The target is a DUF1330 domain-containing protein from Campylobacterales: MEKYTVVIEGTFNDNKMQSEEFAQYSKRSNANGEAHGGIVKNKFMIEGNLTQSNTPHFVILIEFPSKDAAKKAFSSEEYLSIIYLRDIIFKDVKILLPK

The starting antibody Fv, numbered sequentially along each chain: VH: EVKLVESGGGLVQPGGSLKLSCAASGITVSDNYMSWVRQTPEKRLEWVAYIIPDSDITYYPDTVKGRFTISRDNAKNSLYLQMSSLRSEDTAMYYCARRLYPSKYNFGMDVWGAGTTVTVSS VL: DIQMTQSPSSLSASLGGKVTITCKASQDISNVLAWYQHKPGKGPRLLIQYANRLQPDIPSRFTGSGSGRDYSFSISNLEPEDIAIYYCLQYFNGLTFGGGTQLEIK

Predicted complex (target, then binder):
């Protein structure tokens, strides 16, 4: 019953932010997320890091109707079939399930 | 090392039910995407169910949705396929398989059992 | 759904020879294609990922090639153990197997 927010952070491979692969991944992943009730709450392009650790290029917060809806959005056949695009465009990506 | 062993196949009448089992060793069923894939008498392969790690979330193609249920028993390290409302078109060899989490170069199923035969006939 | 047309449906070849099997997709699948070997009494065995990436412990006489919609799988120096049904699999959009190719050794 309670809404559930997923935290996504990632780093692009060189020259991939403006790529056709990213355009396709964005289109299909957004449509799939919306089909599961996902709503983007925040989208941050990261300018810097106040520690000496790795800095993601972006952080996105997506709210779903439930934790199960969020899990379904990232395990559906539609999502699994676009992961090859995700691997082309991102050097690193984490889809984090908060407590 | 990694081994999947199916059982529970047999002859059943149309409209009947059957439960298939898959005992796993060398991998932990609860940590993996696990699936059932069938081979028809015409030698066509088609997936019929998968279940995600550490969850009861399951997926099915339209051809079996509502009739088949994939599940697992973590204590027994086993995967199941409950089949109901069976049709002659469900006659096939049924395989238990680990489904790889997709990556650019790595996808599909990498570990398969030897299969168990289901025959749906009057 | 993406359709995979695999041909031929069966073929026969001599020991030591070479065979080629093809899969054609209904649309561009960007090399997201695998090849499987299925022997009687055993489960399918994954041979090749991403059109041409040979899996560990698979002999180099198995090869894959192709791009776009058109993909090929070849076996050279045929051995009796190669008698099997061979399948392609695409995972570009959904998951679809080809119709299979029965290989016999004469």
């Amino acid at each position: 019953m309670e809404k559930y927010t997923v935290v996504i952070e990632g780093t692009f491979n060189d020259n991939k932010m403006q790529s056709e692969e990213f355009a396709q991944y964005s289109k299909r992943s957004n449509a799939n997320g919306e089909a599961h009730g996902g709503i983007v709450k925040n989208k941050f392009m990261i300018e810097g890091n106040l520690t000496q650790s790795n800095t993601p290029h972006f952080v996105i917060l997506i709210e779903f109707p439930s934790k199960d809806a969020a899990k379904k959005a990232f395990s559906s056949e539609e999502y699994l079939s676009i992961i090859y695009l995700r691997d082309i465009i991102f050097k690193d990506v984490k889809i984090l399930l908060p407590k | 090392e990694v081994k999947l062993v199916e059982s529970g196949g047999g002859l059943v009448q149309p409209g009947g039910s059957l439960k298939l089992s898959c005992a796993a060793s060398g991998i932990t069923v609860s940590d993996n995407y696990m699936s059932w894939v069938r081979q028809t008498p015409e030698k066509r392969l088609e997936w019929v169910a998968y279940i995600i790690p550490d969850s009861d979330i399951t997926y099915y193609p339209d051809t079996v949705k509502g009739r088949f249920t994939i599940s697992r028993d973590n204590a027994k390290n086993s995967l199941y396929l409950q089949m109901s409302s069976l049709r002659s078109e469900d006659t096939a060899m049924y395989y238990c398989a680990r489904r790889l989490y997709p990556s650019k170069y790595n996808f599909g199923m990498d570990v398969w059992g030897a299969g168990t035969t289901v025959t749906v006939s009057s | 759904d993406i359709q995979m047309t695999q041909s031929p449906s069966s073929l026969s070849a001599s020991l030591g020879g070479k065979v080629t099997i093809t899969c054609k997709a209904s649309q561009d699948i960007s090399n997201v294609l695998a090849w499987y070997q299925h022997k009687p009494g055993k489960g399918p065995r994954l041979l090749i990922q991403y059109a041409n990436r040979l899996q560990p412990d698979i002999p180099s006489r198995f090869t894959g090639s192709g791009s776009g919609r058109d993909y090929s799988f070849s076996i050279s120096n045929l051995e009796p153990e190669d008698i099997a049904i061979y399948y392609c699999l695409q995972y570009f959009n959904g998951l679809t197997f080809g119709g299979g190719t029965q290989l016999e050794i004469k």

However plausible they look, all the structures and binding effects here are computed, not measured.

If we introduce VL Y91V, we see much looser predicted binding. Tyr91, in CDR-L3, hydrogen-bonds to target Glu77 and rests against Leu80. The variant cannot be placed reliably on the target, perhaps because valine is too short to fill this space.

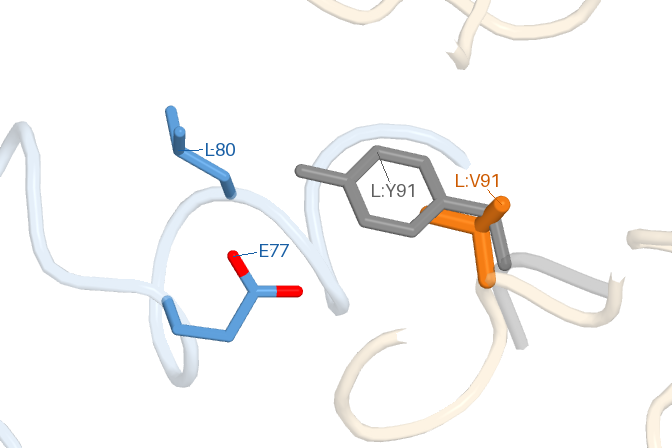
VL Y91V near target Glu77 and Leu80, with the old side chain gray, the new one orange and target residues blue. Here and below, any dashes link polar atoms that lie close in one sampled model; a bond that most other predictions lack is treated as absent in the text.

Once the VH Y59L/R99N variant is adopted, the binder is predicted to bind far more loosely. Tyr59 hydrogen-bonds to target Ser75 and the backbone of Lys72 and Ser76, while Arg99 forms a salt bridge with Glu77. Leucine has no hydroxyl and asparagine no charge, so either mutation could explain why no dependable complex emerges.

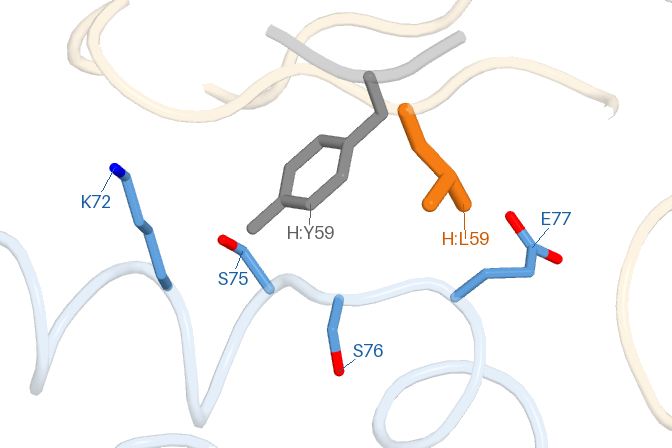
VH Y59L, overlaid on the earlier pose, with target Lys72, Ser75, Ser76 and Glu77.

The VH I57Q/R99K variant's predicted engagement with the target fades sharply. Ile57, in CDR-H2, lies against target Lys71 and Lys72, and glutamine makes that spot more polar. Lysine keeps the charge of Arg99 but lacks its forked hydrogen-bonding tip. The binding mode becomes uncertain, and the two effects cannot be separated.

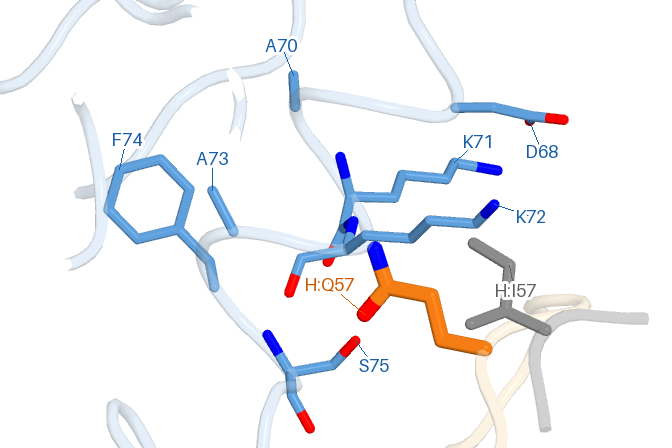
VH I57Q, overlaid on the earlier pose, near target Lys71, Lys72 and Ser75.

Consider VH I52Y, which is predicted to worsen binding greatly. Ile52 sits against target Ser75, where an aromatic ring may be too bulky, though there is no trustworthy pose to confirm a clash.

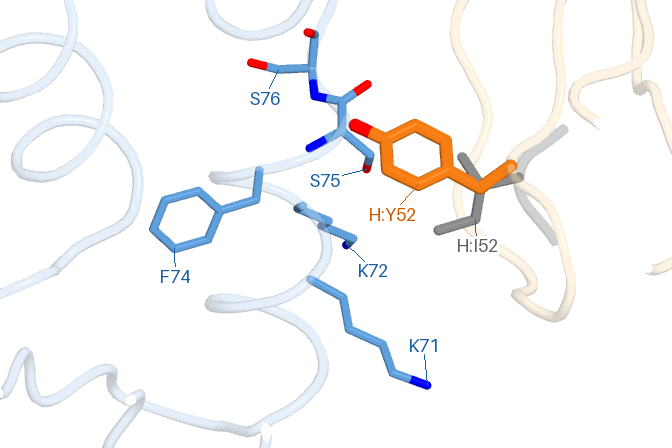
VH I52Y, overlaid on the earlier pose, with target Lys71, Lys72 and Ser75.

In this binder, VH S103P strongly reduces predicted binding. Ser103 only grazes target Ile83, Tyr84 and Asp87, so lost contacts hardly explain the variant's uncertain placement. A second proline directly after VH Pro102 may distort CDR-H3.

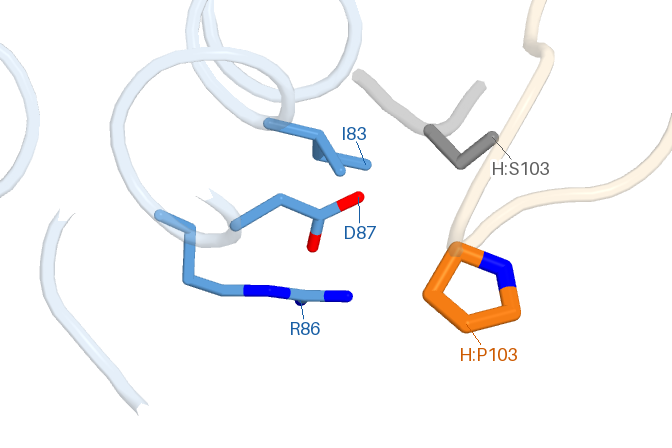
VH S103P, overlaid on the earlier pose, with target Ile83, Arg86 and Asp87.

Variant VH Y101K behaves as a badly compromised binder in the prediction. Tyr101 leans on target Ile83 and hydrogen-bonds to Arg86. Lysine removes the ring and could bring a positive charge near that arginine, which may be why no clear binding mode remains.

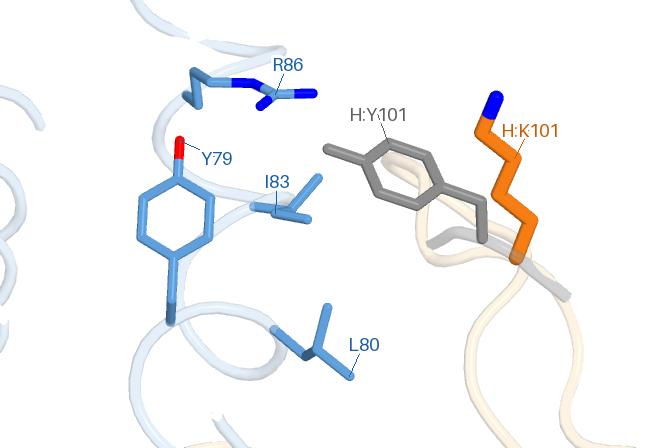
VH Y101K with target Tyr79, Leu80, Ile83 and Arg86.

With VH I57K/VL V32W, we see much looser modelled binding and no reliable pose. The first mutation puts a positive charge beside target Lys71 and Lys72, and the second puts a large ring where Val32 meets target Tyr84. Repulsion, crowding or both could be responsible.

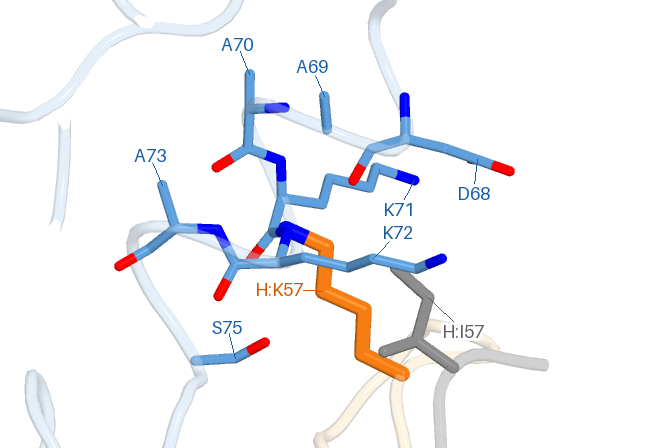
VH I57K, overlaid on the earlier pose, near target Asp68, Lys71 and Lys72.

Once VL Y50R is adopted, the binder is predicted to bind more tightly. Tyr50, in CDR-L2, makes no lasting contact with the target, whereas Arg50 reaches target Tyr84. A long, positively charged side chain can lie favorably along an aromatic ring, which may account for the gain. This becomes the best design so far.

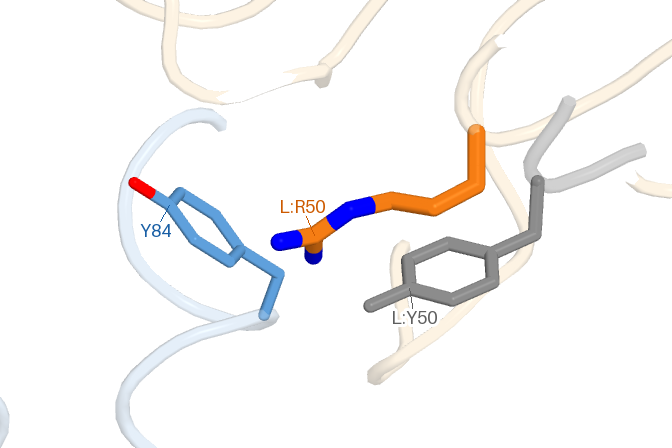
VL Y50R with target Tyr84.

The VH S103I variant's predicted engagement falls off steeply. Serine's light touch on target Ile83, Tyr84 and Asp87 gives way to an unresolved binding mode. Together with the proline result, this suggests that the loop needs a small, adaptable residue here.

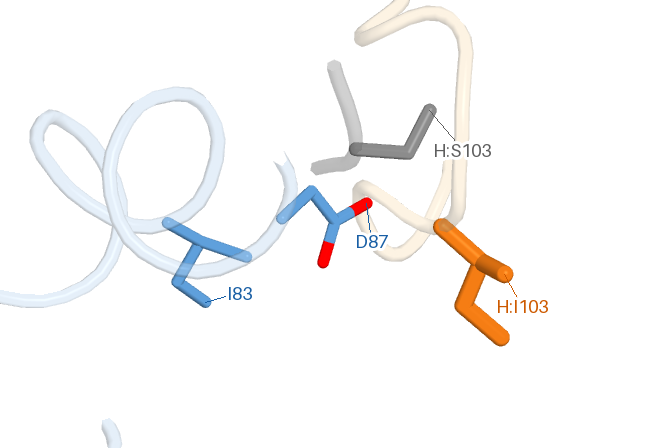
VH S103I, overlaid on the earlier pose, with target Ile83 and Asp87.

Consider VL R50Y/Y91R, which worsens predicted binding. Arg91 replaces tyrosine's hydrogen bond to target Glu77 with a salt bridge, and the VL Gly94 backbone gains a hydrogen bond to target Ser81. However, the contacts from position 91 to Leu80 and from position 50 to Tyr84 disappear. Since this step also undoes a helpful mutation, Arg91 cannot be judged alone. The best design so far keeps Arg50 and Tyr91.

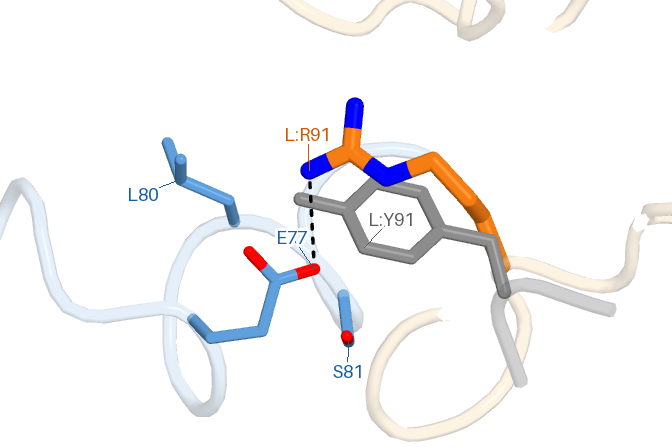
VL Y91R with target Glu77, Leu80 and Ser81.

In the binder carrying VL Arg50, VH S103P again greatly reduces predicted binding. Serine's marginal contacts are the same as before, and the proline variant again finds no settled position, consistent with a problem in the loop itself.

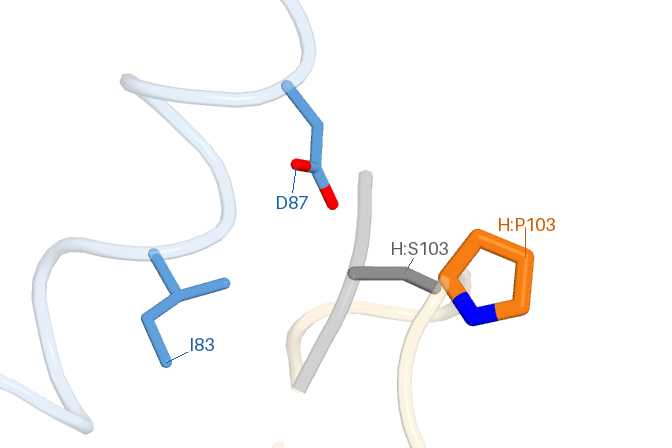
VH S103P with target Ile83 and Asp87.

Variant VH I52V/VL N93R behaves as an improved binder in the model. Val52 keeps the contact with target Ser75, which VH Tyr33 now touches too. Asn93 only brushes target Arg28 and Ser81, but Arg93 forms a salt bridge with Glu78, while also coming near the positive charge of Arg28. The bridge may outweigh that repulsion, although neither mutation is tested alone. Both are carried forward.

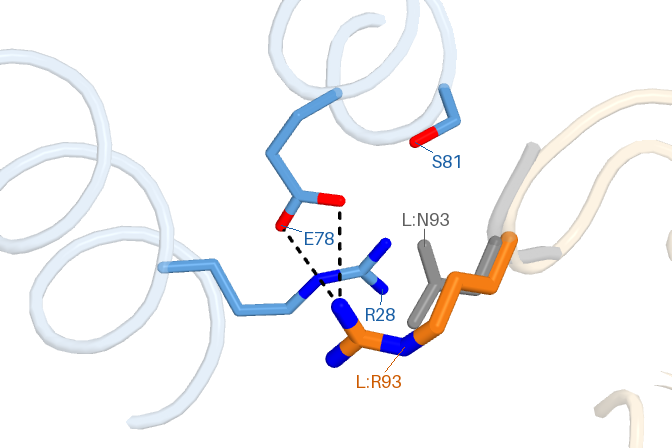
VL N93R with target Arg28, Glu78 and Ser81.

If we introduce VL Y91F, we see tighter predicted binding. The hydroxyl's hydrogen bond to target Glu77 goes, but the ring still lies against Glu77 and Leu80 and now meets Ser81. The VL Leu95 backbone picks up a hydrogen bond to Glu77, while VH Tyr33 loses touch with Ser75. Given the valine and arginine variants, the ring seems to be what matters here. Phe91 joins the best design so far.

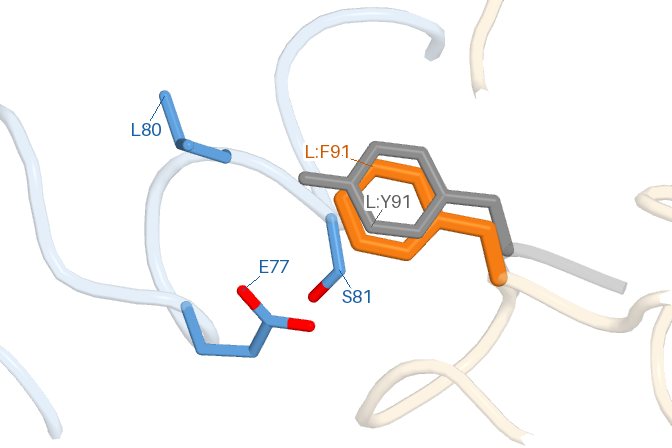
VL Y91F with target Glu77, Leu80 and Ser81.

Once the VH P102I/VL L95I variant is adopted, the binder is expected to bind far more loosely. Pro102 nestles against target Leu80 and Ile83, and the Leu95 backbone bonds to Glu77. Losing proline's rigidity or adding a branch next to the backbone at 95 could disturb either loop, but no reliable structure shows which.

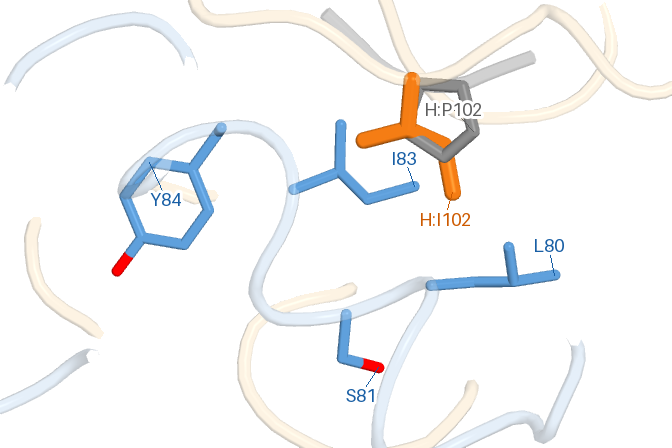
VH P102I with target Leu80, Ser81, Ile83 and Tyr84.

The VH K104N variant's predicted engagement fades. Asn104 keeps the backbone hydrogen bond to target Asp87 and the contact with Ile88, and also rests against Asp87, so the contacts do not explain the decline. Losing a positive charge near the aspartate is one possibility.

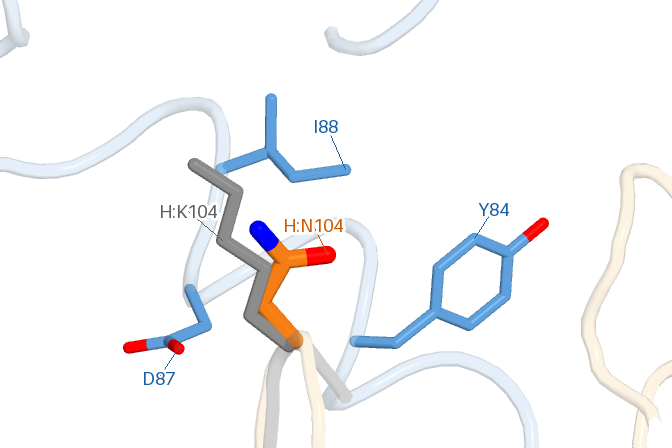
VH K104N with target Tyr84, Asp87 and Ile88.

Consider VH Y33P/VL V32K, which severely worsens predicted binding. Tyr33, in CDR-H1, covers target Leu80, and Val32, in CDR-L1, touches Tyr84. Proline removes a ring and constrains the backbone, while lysine puts a long, charged chain at a small hydrophobic contact. Either could leave the variant without a convincing pose.

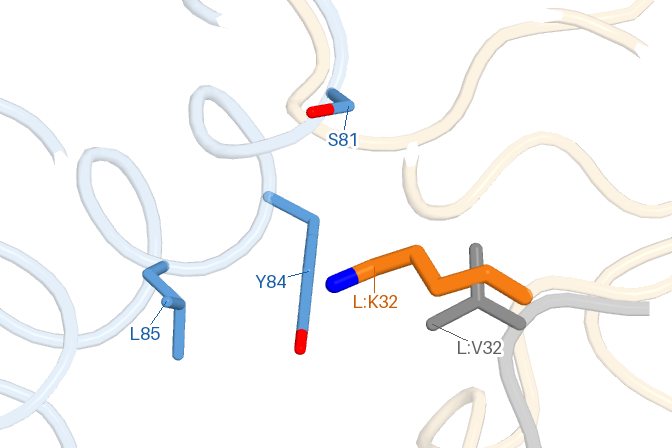
VL V32K, overlaid on the earlier pose, with target Ser81, Tyr84 and Leu85.

In this binder, VH R99I sharply reduces predicted binding. The salt bridge to target Glu77 vanishes, and isoleucine makes no stable contact in its place. New contacts from VH Tyr33 to target Ser75 and VH Lys104 to Asp87 do not compensate. This step isolates Arg99 and suggests that its loss also hurt the earlier double mutants.

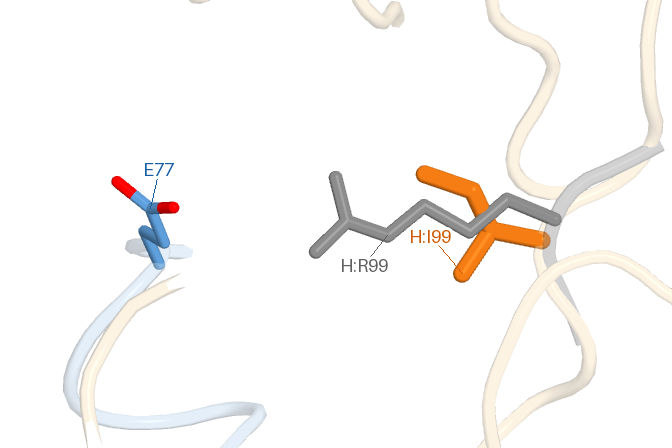
VH R99I with target Glu77.

Variant VH F107I behaves as a heavily compromised binder in the prediction. Neither side chain holds a contact with the target, yet the interface shifts. The VL Leu95 backbone loses its bond to target Glu77, the VL Phe91 and Gly94 backbones bond to Ser81, and VH Lys104 meets Asp87. These changes do not clearly explain the drop, but Phe107 may support the loops from behind.

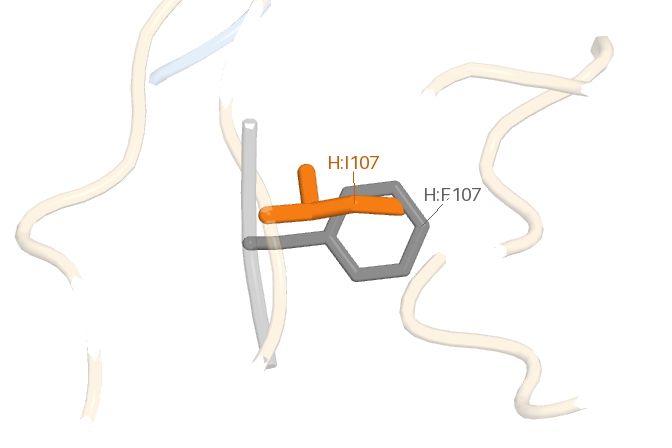
VH F107I, with no target residue close enough to be drawn.

The best design overall carries VH I52V and VL Y50R/Y91F/N93R, and is predicted to bind far better than the start: VH: EVKLVESGGGLVQPGGSLKLSCAASGITVSDNYMSWVRQTPEKRLEWVAYIVPDSDITYYPDTVKGRFTISRDNAKNSLYLQMSSLRSEDTAMYYCARRLYPSKYNFGMDVWGAGTTVTVSS VL: DIQMTQSPSSLSASLGGKVTITCKASQDISNVLAWYQHKPGKGPRLLIQRANRLQPDIPSRFTGSGSGRDYSFSISNLEPEDIAIYYCLQFFRGLTFGGGTQLEIK

Its interface is modelled with confidence. In this structure the VL Phe92 backbone hydrogen-bonds to target Arg28, and neither Phe92 nor VL Arg50 retains its earlier contact with Tyr84, so the reason Arg50 helps remains tentative.

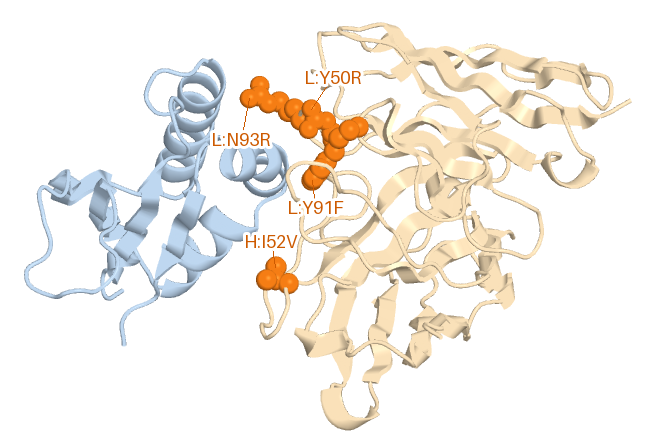
The whole final complex, with the target pale blue, the binder pale orange and side chains that differ from the start as orange spheres.

The predictions favor a binder that pairs positive charges with the target's acidic residues and covers its hydrophobic helical surface. Target Glu77 wants arginine at VH 99, and arginine at VL 93 appears to suit Glu78. Lysine is preferred over asparagine at VH 104, beside Asp87 and Ile88. Around target Leu80, the favored design has aromatic rings at VH 33, VH 50 and VL 91, where phenylalanine beats tyrosine, plus VH Pro102. VH Tyr101 serves target Ile83 and Arg86, and VH Tyr59 supplies hydrogen bonds around Ser75. Compact aliphatic residues at VH 52, VH 57 and VL 32 complete the interface, and arginine is favored over tyrosine at VL 50.

The predictions argue against a bulky ring at VH 52, proline or isoleucine at VH 103, and giving up VH Arg99 or the rings at VL 91, VH 101 and VH 107, even though the last makes no direct contact. The case against changing VH 33, 57, 59 and 102 or VL 32 and 95 is less certain, because it rests on paired mutations.